# Recognition of a plasmid killer protein by a helical minibinder

The target is a plasmid maintenance system killer protein from Alphaproteobacteria.

Target sequence: MALSCLLTRISHWAINLIMEVKFANDDLARICTDEAHKLGLPVAVIRAARKTLIKLEAATFESDLFNLGGLDYKVLKGNGNDTRQVRVNKQYRIQFTVVGEGTGAIATITFIGDPH

Starting sequence of the 88-residue binder: SEEIDVEIMELLAEIAQLLERMSEKVKSLGKEKEFMSLLRRYIRIRKMFLAADDDDIAVHEEIKKQLEELKKILEKVLKRFERLARAQ

Co-folded model of the target and the binder:
Amino acid sequence: MALSCLLTRISHWAINLIMEVKFANDDLARICTDEAHKLGLPVAVIRAARKTLIKLEAATFESDLFNLGGLDYKVLKGNGNDTRQVRVNKQYRIQFTVVGEGTGAIATITFIGDPH
Amino acid sequence: SEEIDVEIMELLAEIAQLLERMSEKVKSLGKEKEFMSLLRRYIRIRKMFLAADDDDIAVHEEIKKQLEELKKILEKVLKRFERLARAQ
Repeated sequence: MALSCLLTRISHWAINLIMEVKFANDDLARICTDEAHKLGLPVAVIRAARKTLIKLEAATFESDLFNLGGLDYKVLKGNGNDTRQVRVNKQYRIQFTVVGEGTGAIATITFIGDPH
Repeated sequence: SEEIDVEIMELLAEIAQLLERMSEKVKSLGKEKEFMSLLRRYIRIRKMFLAADDDDIAVHEEIKKQLEELKKILEKVLKRFERLARAQ
């Protein structure tokens, strides 16, 4: 049983302190479990992505992500709720959408991979 | 380095599990203030991790040190919470 890399079970205690991070589907959620290899990502990428997710969850406001280096936080313009992106490494990215404003925003991870 | 990142991520996960186990007992024991103090300390360390440059070895060593200290505190507090819960 792999250890969870996110504070999902106690997120209600952490409201106003961190953003909540969720996954769009069960396949992506495997990144934080002993089934992460089923994502088809290199082991080094899985480790880097877990580190990036831990960092993402540590933000109090979405705007904090612009101010902290290493993430290369971007908003990818499109229709409706724009996709956000953070850097995992040279090739790999995590993309997510955000619902809510201020404290208590929820980031939903929609993609972990190479979008190029 | 990759080795210290692995150690830090393992400590973060272990501490999260300790906090989850404590959270199950907090309301019945009336220990919300103590739990929140420990949770805030954990979150502060996570924010240090967010802010740290990947190549800042000294900051990563400090994060690891603070996580090790917090883990020891949480193990003692959780043991105490478990004893109090059994006394109810």

The site has two parts. The target's N-terminal stretch, from Leu3 to Ile18, offers loop backbone and nonpolar side chains such as Leu7, Ile10 and Trp13. A target helix presents Ile54 among the charged Arg47, Lys51, Lys55 and Glu57. The binder meets both mainly with its first two helices.

All structures and binding outcomes here are computed, and none has been tested by experiment. Each mutant is compared with its parent, the best design up to that point, and all substitutions are in the binder.

## Ala16Asn

Ala16Asn appears to leave predicted affinity for the target higher. Alanine, in the first helix, only grazes target Leu7, whereas asparagine hydrogen-bonds to the backbone of target Ser4. Binder Arg46 also gains a bond to the backbone of target Cys5, although binder Leu39 leaves target Ala14. An amide plausibly suits a loop with exposed peptide groups. This mutant becomes the parent.

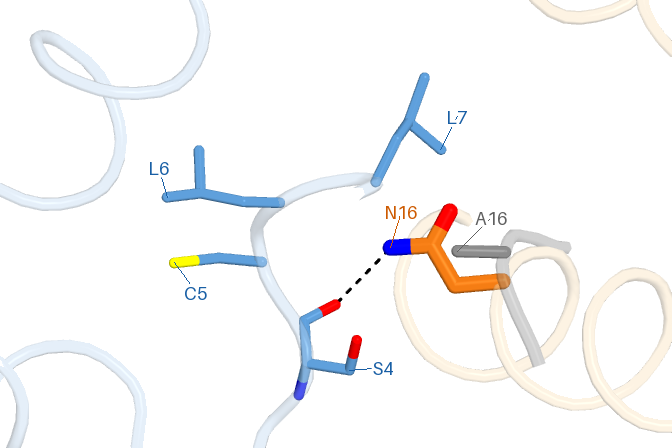
Ala16Asn, with the old side chain in gray, the new one in orange and target Ser4, Cys5, Leu6 and Leu7 in blue. Each close-up shows one of several predicted models, with close polar atoms joined by dashes; some don't hold up in repeat predictions, and the text doesn't count them.

## Lys47Met

The binder is changed by Lys47Met, and predicted binding is impaired. From the second helix, lysine hydrogen-bonds to target Thr60 and the backbone of target Leu17 and Ala58, linking both parts of the site. Methionine cannot donate such bonds and merely brushes the surface. The parent is kept.

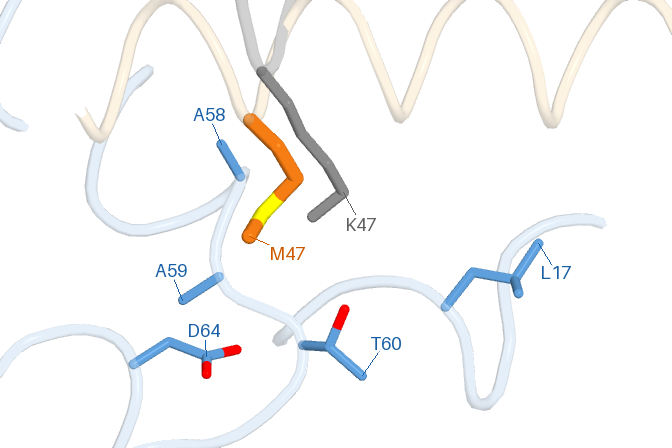
Lys47Met with target Leu17, Ala58, Ala59, Thr60 and Asp64.

## Asp5Tyr + Glu20Ile

Modelled binding after Asp5Tyr + Glu20Ile is far worse than the parent's. In the first helix, position 5 trades a salt bridge with target Lys51 for packing against target Arg47, while position 20 gives up target Arg9 and Ile10. Binder Lys47 also loses its hydrogen bonds. The cost cannot be assigned to either substitution alone.

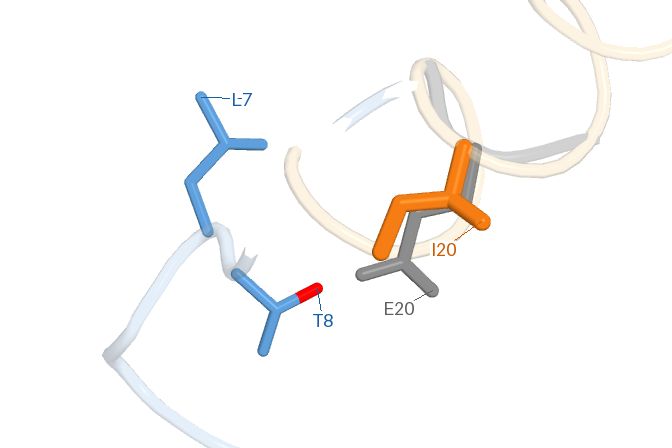
Glu20Ile near target Leu7 and Thr8, with the parent laid onto the mutant's pose.

## Leu12Ala

The Leu12Ala mutant is expected to bind far less avidly than the parent. Leucine in the first helix rests against target Ile54, and with alanine the binder cannot be placed reliably. A methyl group is probably too short to maintain this hydrophobic contact.

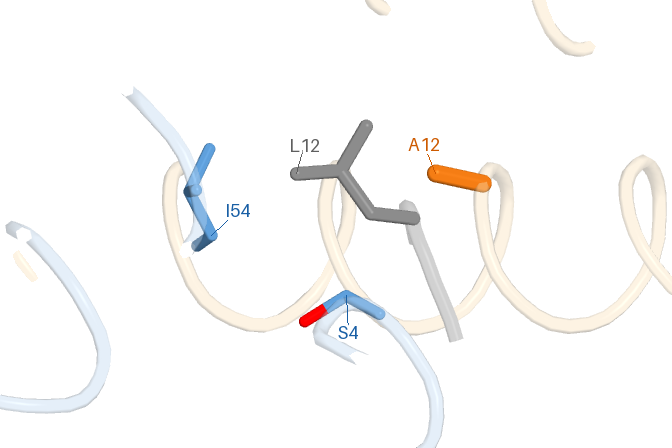
Leu12Ala with target Ser4 and Ile54.

## Glu24Lys + Lys47Thr

With Glu24Lys + Lys47Thr, predicted engagement of the target wanes. Position 24 has no stable target contact in either form. Threonine at 47 loses lysine's hydrogen bonds and scarcely reaches target Ala58, making it the likelier cause, though it is not tested alone.

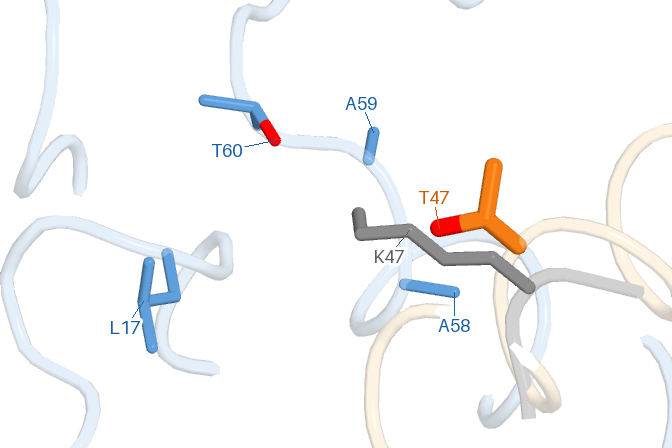
Lys47Thr with target Leu17, Ala58, Ala59 and Thr60.

## Leu50Phe

Should Leu50Phe be adopted, the target is predicted to be held more weakly. In the parent, this second-helix leucine lies against target Lys55 and Ala58. Phenylalanine leaves Lys55 and meets target Ala58, Ala59 and Leu68. The rigid ring may fit this surface less well, despite its new neighbors.

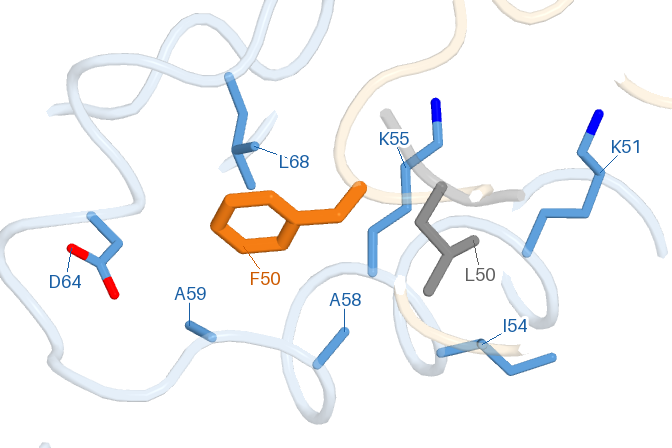
Leu50Phe among target residues including Lys55, Ala58, Ala59 and Leu68.

## Asp54Val

It would seem that Asp54Val leaves predicted affinity much lower. The aspartate, in a binder loop, forms a salt bridge with target Lys51. Valine finds no lasting partner, the binder shifts, and its Arg46 loses the bond to target Cys5. A negative charge here may help align the binder on the basic target helix.

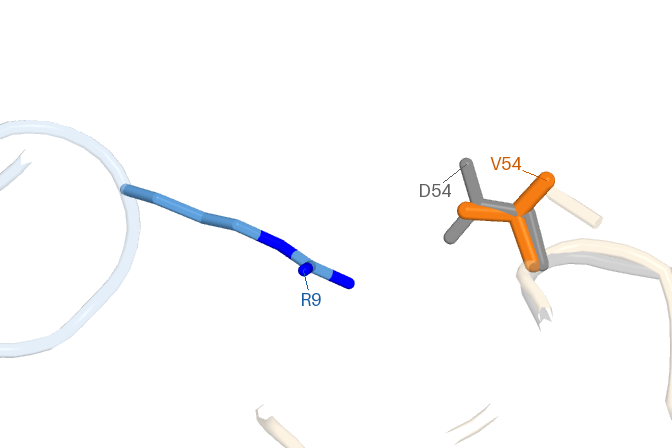
Asp54Val and target Arg9, with the parent laid onto the mutant's pose.

## Asn16Ser + Phe35Leu

The binder is changed by Asn16Ser + Phe35Leu, and a large impairment of computed binding follows. The shorter serine lacks the bond to target Ser4, and binder Arg46 releases target Cys5. Leucine at 35, in the second helix, still touches target Trp13. The lost backbone bonds offer a likely explanation, but the substitutions are not separated.

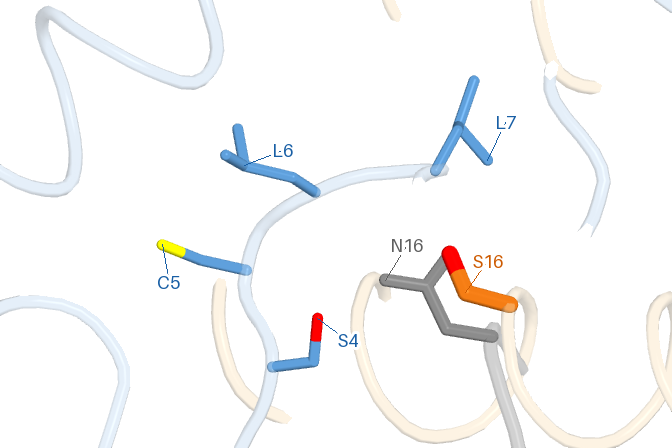
Asn16Ser with target Ser4, Cys5, Leu6 and Leu7.

## Phe35Ala

Predicted binding after Phe35Ala is on par with the parent's. Alanine still contacts target Trp13, and the surrounding packing rearranges: binder Lys27 and Glu32 leave that ring, binder Ser23 joins it, and binder Leu39 and Arg40 meet target Leu17. The phenyl ring thus seems dispensable, but the substitution is not carried forward.

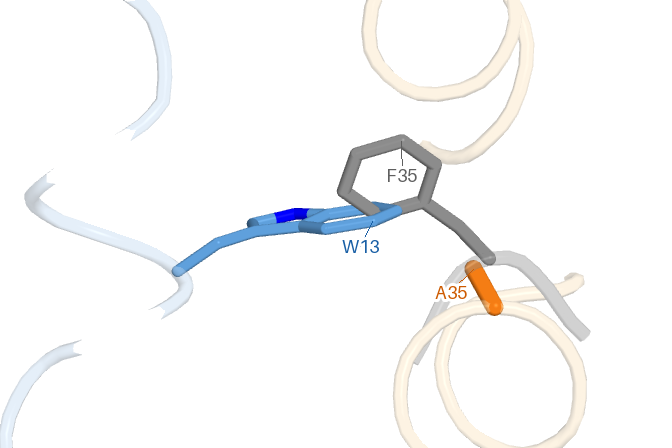
Phe35Ala with target Trp13.

## Leu12Lys

The Leu12Lys mutant is predicted to bind much less avidly than the parent. Lysine keeps the contact with target Ile54 and adds a salt bridge to target Glu57. However, binder Arg46 loses target Cys5 and Leu7, and binder Lys47 loses its bond to target Leu17. The new ion pair apparently cannot repay disturbing these residues and placing a charge beside a nonpolar patch.

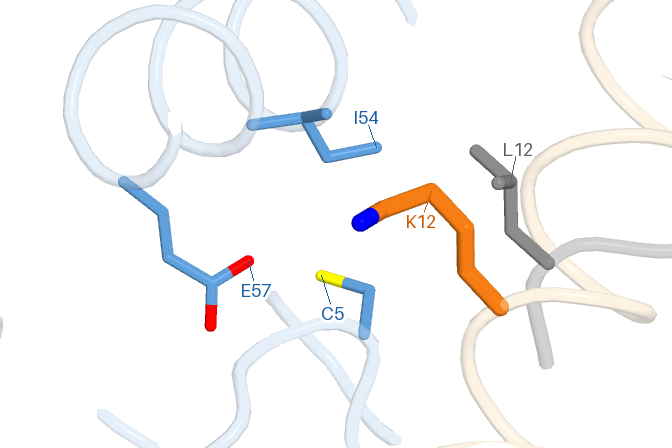
Leu12Lys with target Cys5, Ile54 and Glu57.

## Arg46Glu + Phe49Glu

With Arg46Glu + Phe49Glu, modelled engagement falls sharply. In the parent's second helix, arginine bonds to the backbone of target Cys5, lies against target Leu7 and pairs with target Glu57, while phenylalanine covers target Lys51. The mutant has no dependable bound arrangement. Repulsion from Glu57 and lost aromatic packing could both contribute.

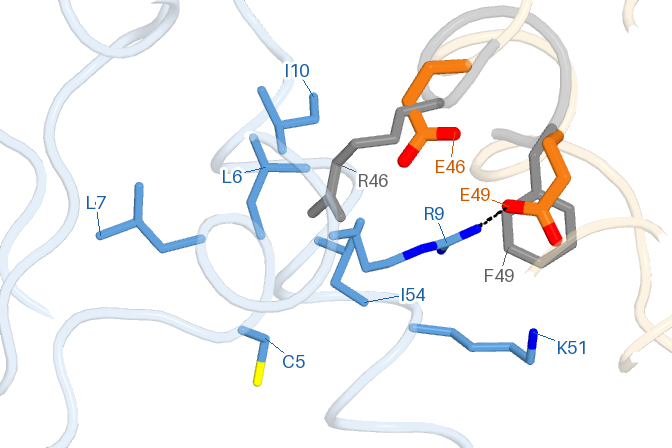
Arg46Glu + Phe49Glu with target residues including Cys5, Leu7, Lys51 and Ile54.

## Glu24Arg + Asp54Leu

Should Glu24Arg + Asp54Leu be adopted, the expected hold on the target is far weaker. Binder Glu24 has no steady partner to lose, whereas leucine at 54 cannot keep the salt bridge to target Lys51. No trustworthy model of the complex emerges. The result agrees with Asp54Val, although a contribution from position 24 cannot be excluded.

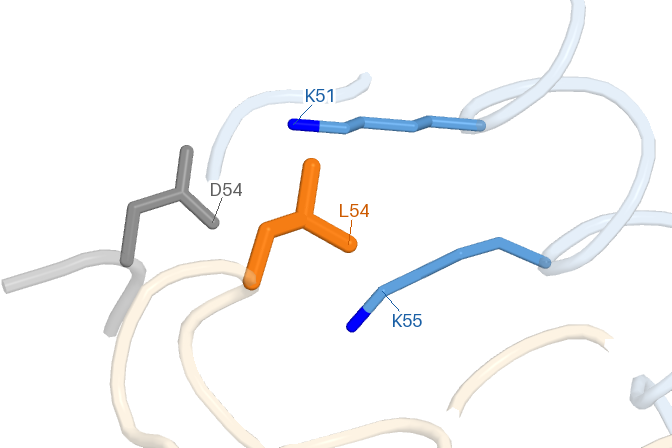
Asp54Leu with target Lys51 and Lys55.

## Lys47Ile

Lys47Ile appears to leave computed affinity far lower. Isoleucine retains none of lysine's contacts with target Leu17, Ala58 and Thr60. A short, branched hydrocarbon presumably lacks both the reach and the donor group that these partners require.

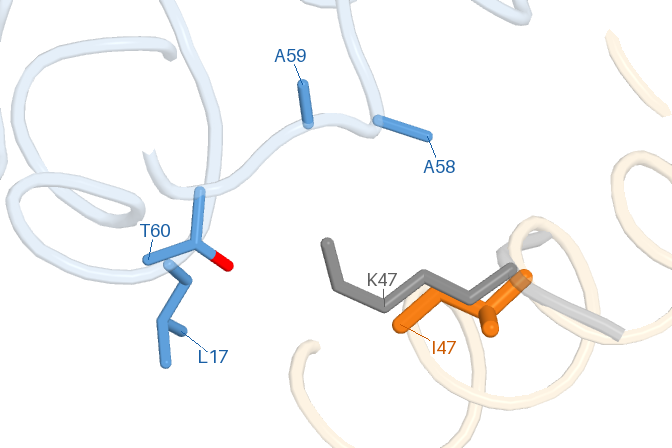
Lys47Ile with target Leu17, Ala58, Ala59 and Thr60.

## Asp5Trp + Lys47Met

The binder is changed by Asp5Trp + Lys47Met, and predicted binding is severely impaired. Tryptophan lies against target Lys51 without the former salt bridge, and methionine touches target Ala58 without hydrogen bonding. Since Lys47Met alone costs less, replacing binder Asp5 probably adds to the loss.

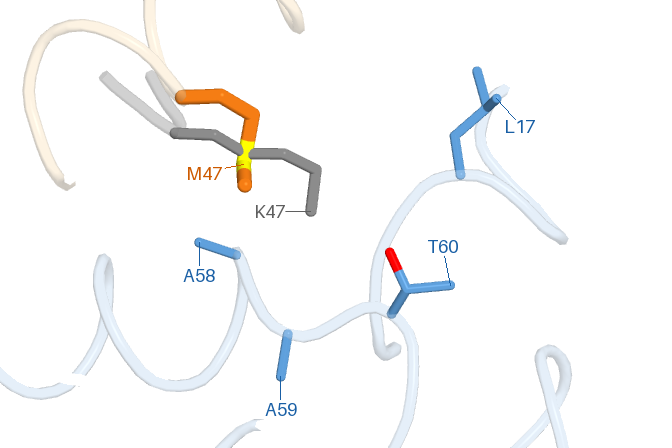
Lys47Met in the double mutant, with target Leu17, Ala58, Ala59 and Thr60.

## Phe49Lys

Computed binding after Phe49Lys is far worse than the parent's. The ring that rests on target Lys51 is gone, and the binder's position becomes uncertain. Lysine likely sacrifices packing while bringing positive charge toward an already basic surface.

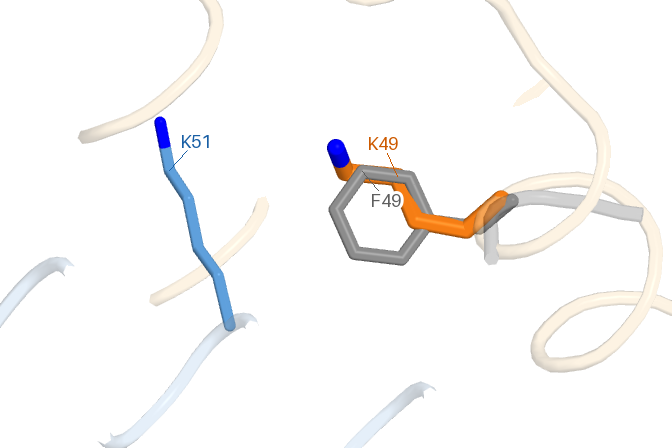
Phe49Lys with target Lys51.

## Glu20Trp

The Glu20Trp mutant is expected to bind more avidly than the parent. Like glutamate, tryptophan contacts target Arg9 and Ile10, but its indole offers a broader surface, which may cover them better. Binder Ser23 also gains packing with target Trp13, and binder Leu39 with target Ala14. This mutant, which retains Ala16Asn, becomes the parent.

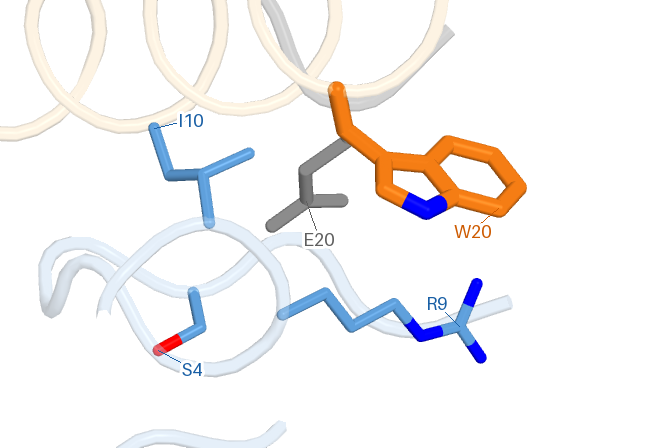
Glu20Trp with target Ser4, Arg9 and Ile10.

## Leu12Met + Leu50Ala

With Leu12Met + Leu50Ala, predicted engagement intensifies. Methionine preserves the nonpolar contact with target Ile54. Alanine keeps target Lys55 and Leu68 but gives up target Ala58 and Ala59, which leucine touches in this parent. These contacts do not explain the gain, and neither substitution can be credited alone. Both are carried forward.

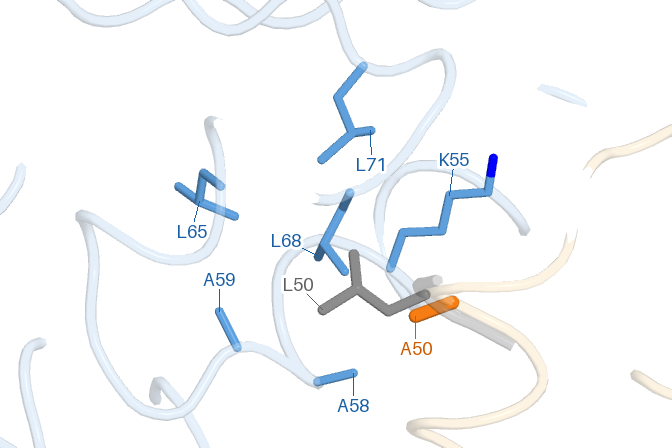
Leu50Ala among target residues including Lys55, Ala58, Ala59 and Leu68.

## Ala16Asn + Glu20Trp + Leu12Met + Leu50Ala

The best design of the series combines these four substitutions. It is predicted to bind far better than the starting design, and its interface is modelled with confidence.

Final sequence: SEEIDVEIMELMAEINQLLWRMSEKVKSLGKEKEFMSLLRRYIRIRKMFAAADDDDIAVHEEIKKQLEELKKILEKVLKRFERLARAQ

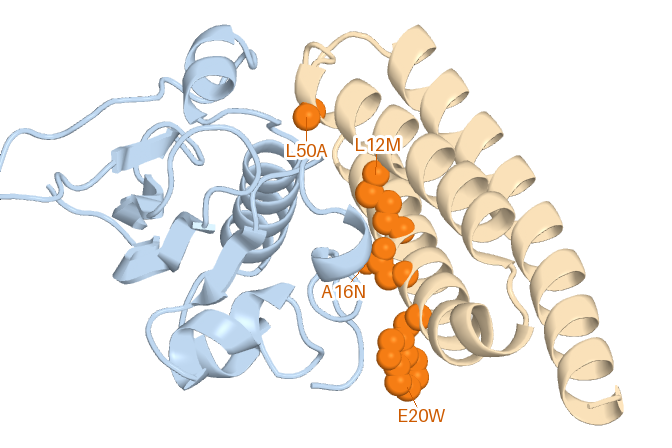
The final complex, with the target in pale blue, the binder in pale orange and the side chains that differ from the start as orange spheres.

## What the target asks of a binder

The predictions favor well-placed polar groups on the binder: asparagine at 16 for the backbone of the target's N-terminal loop, lysine at 47 for target Leu17, Ala58 and Thr60, and aspartate at 54, and probably at 5, for target Lys51. Binder Arg46 spans target Cys5 and Glu57 and seems worth keeping, though it is changed only in a pair.

For packing, they favor leucine or methionine at 12 against target Ile54, phenylalanine at 49 against target Lys51 and Ile54, and tryptophan at 20 against target Arg9 and Ile10. Alanine serves at 50, at least alongside binder Met12, and is tolerated at 35.

They disfavor alanine or lysine at 12, lysine at 49, a bulky ring at 50, and nonpolar replacements for the binder's charged residues at 47 and 54.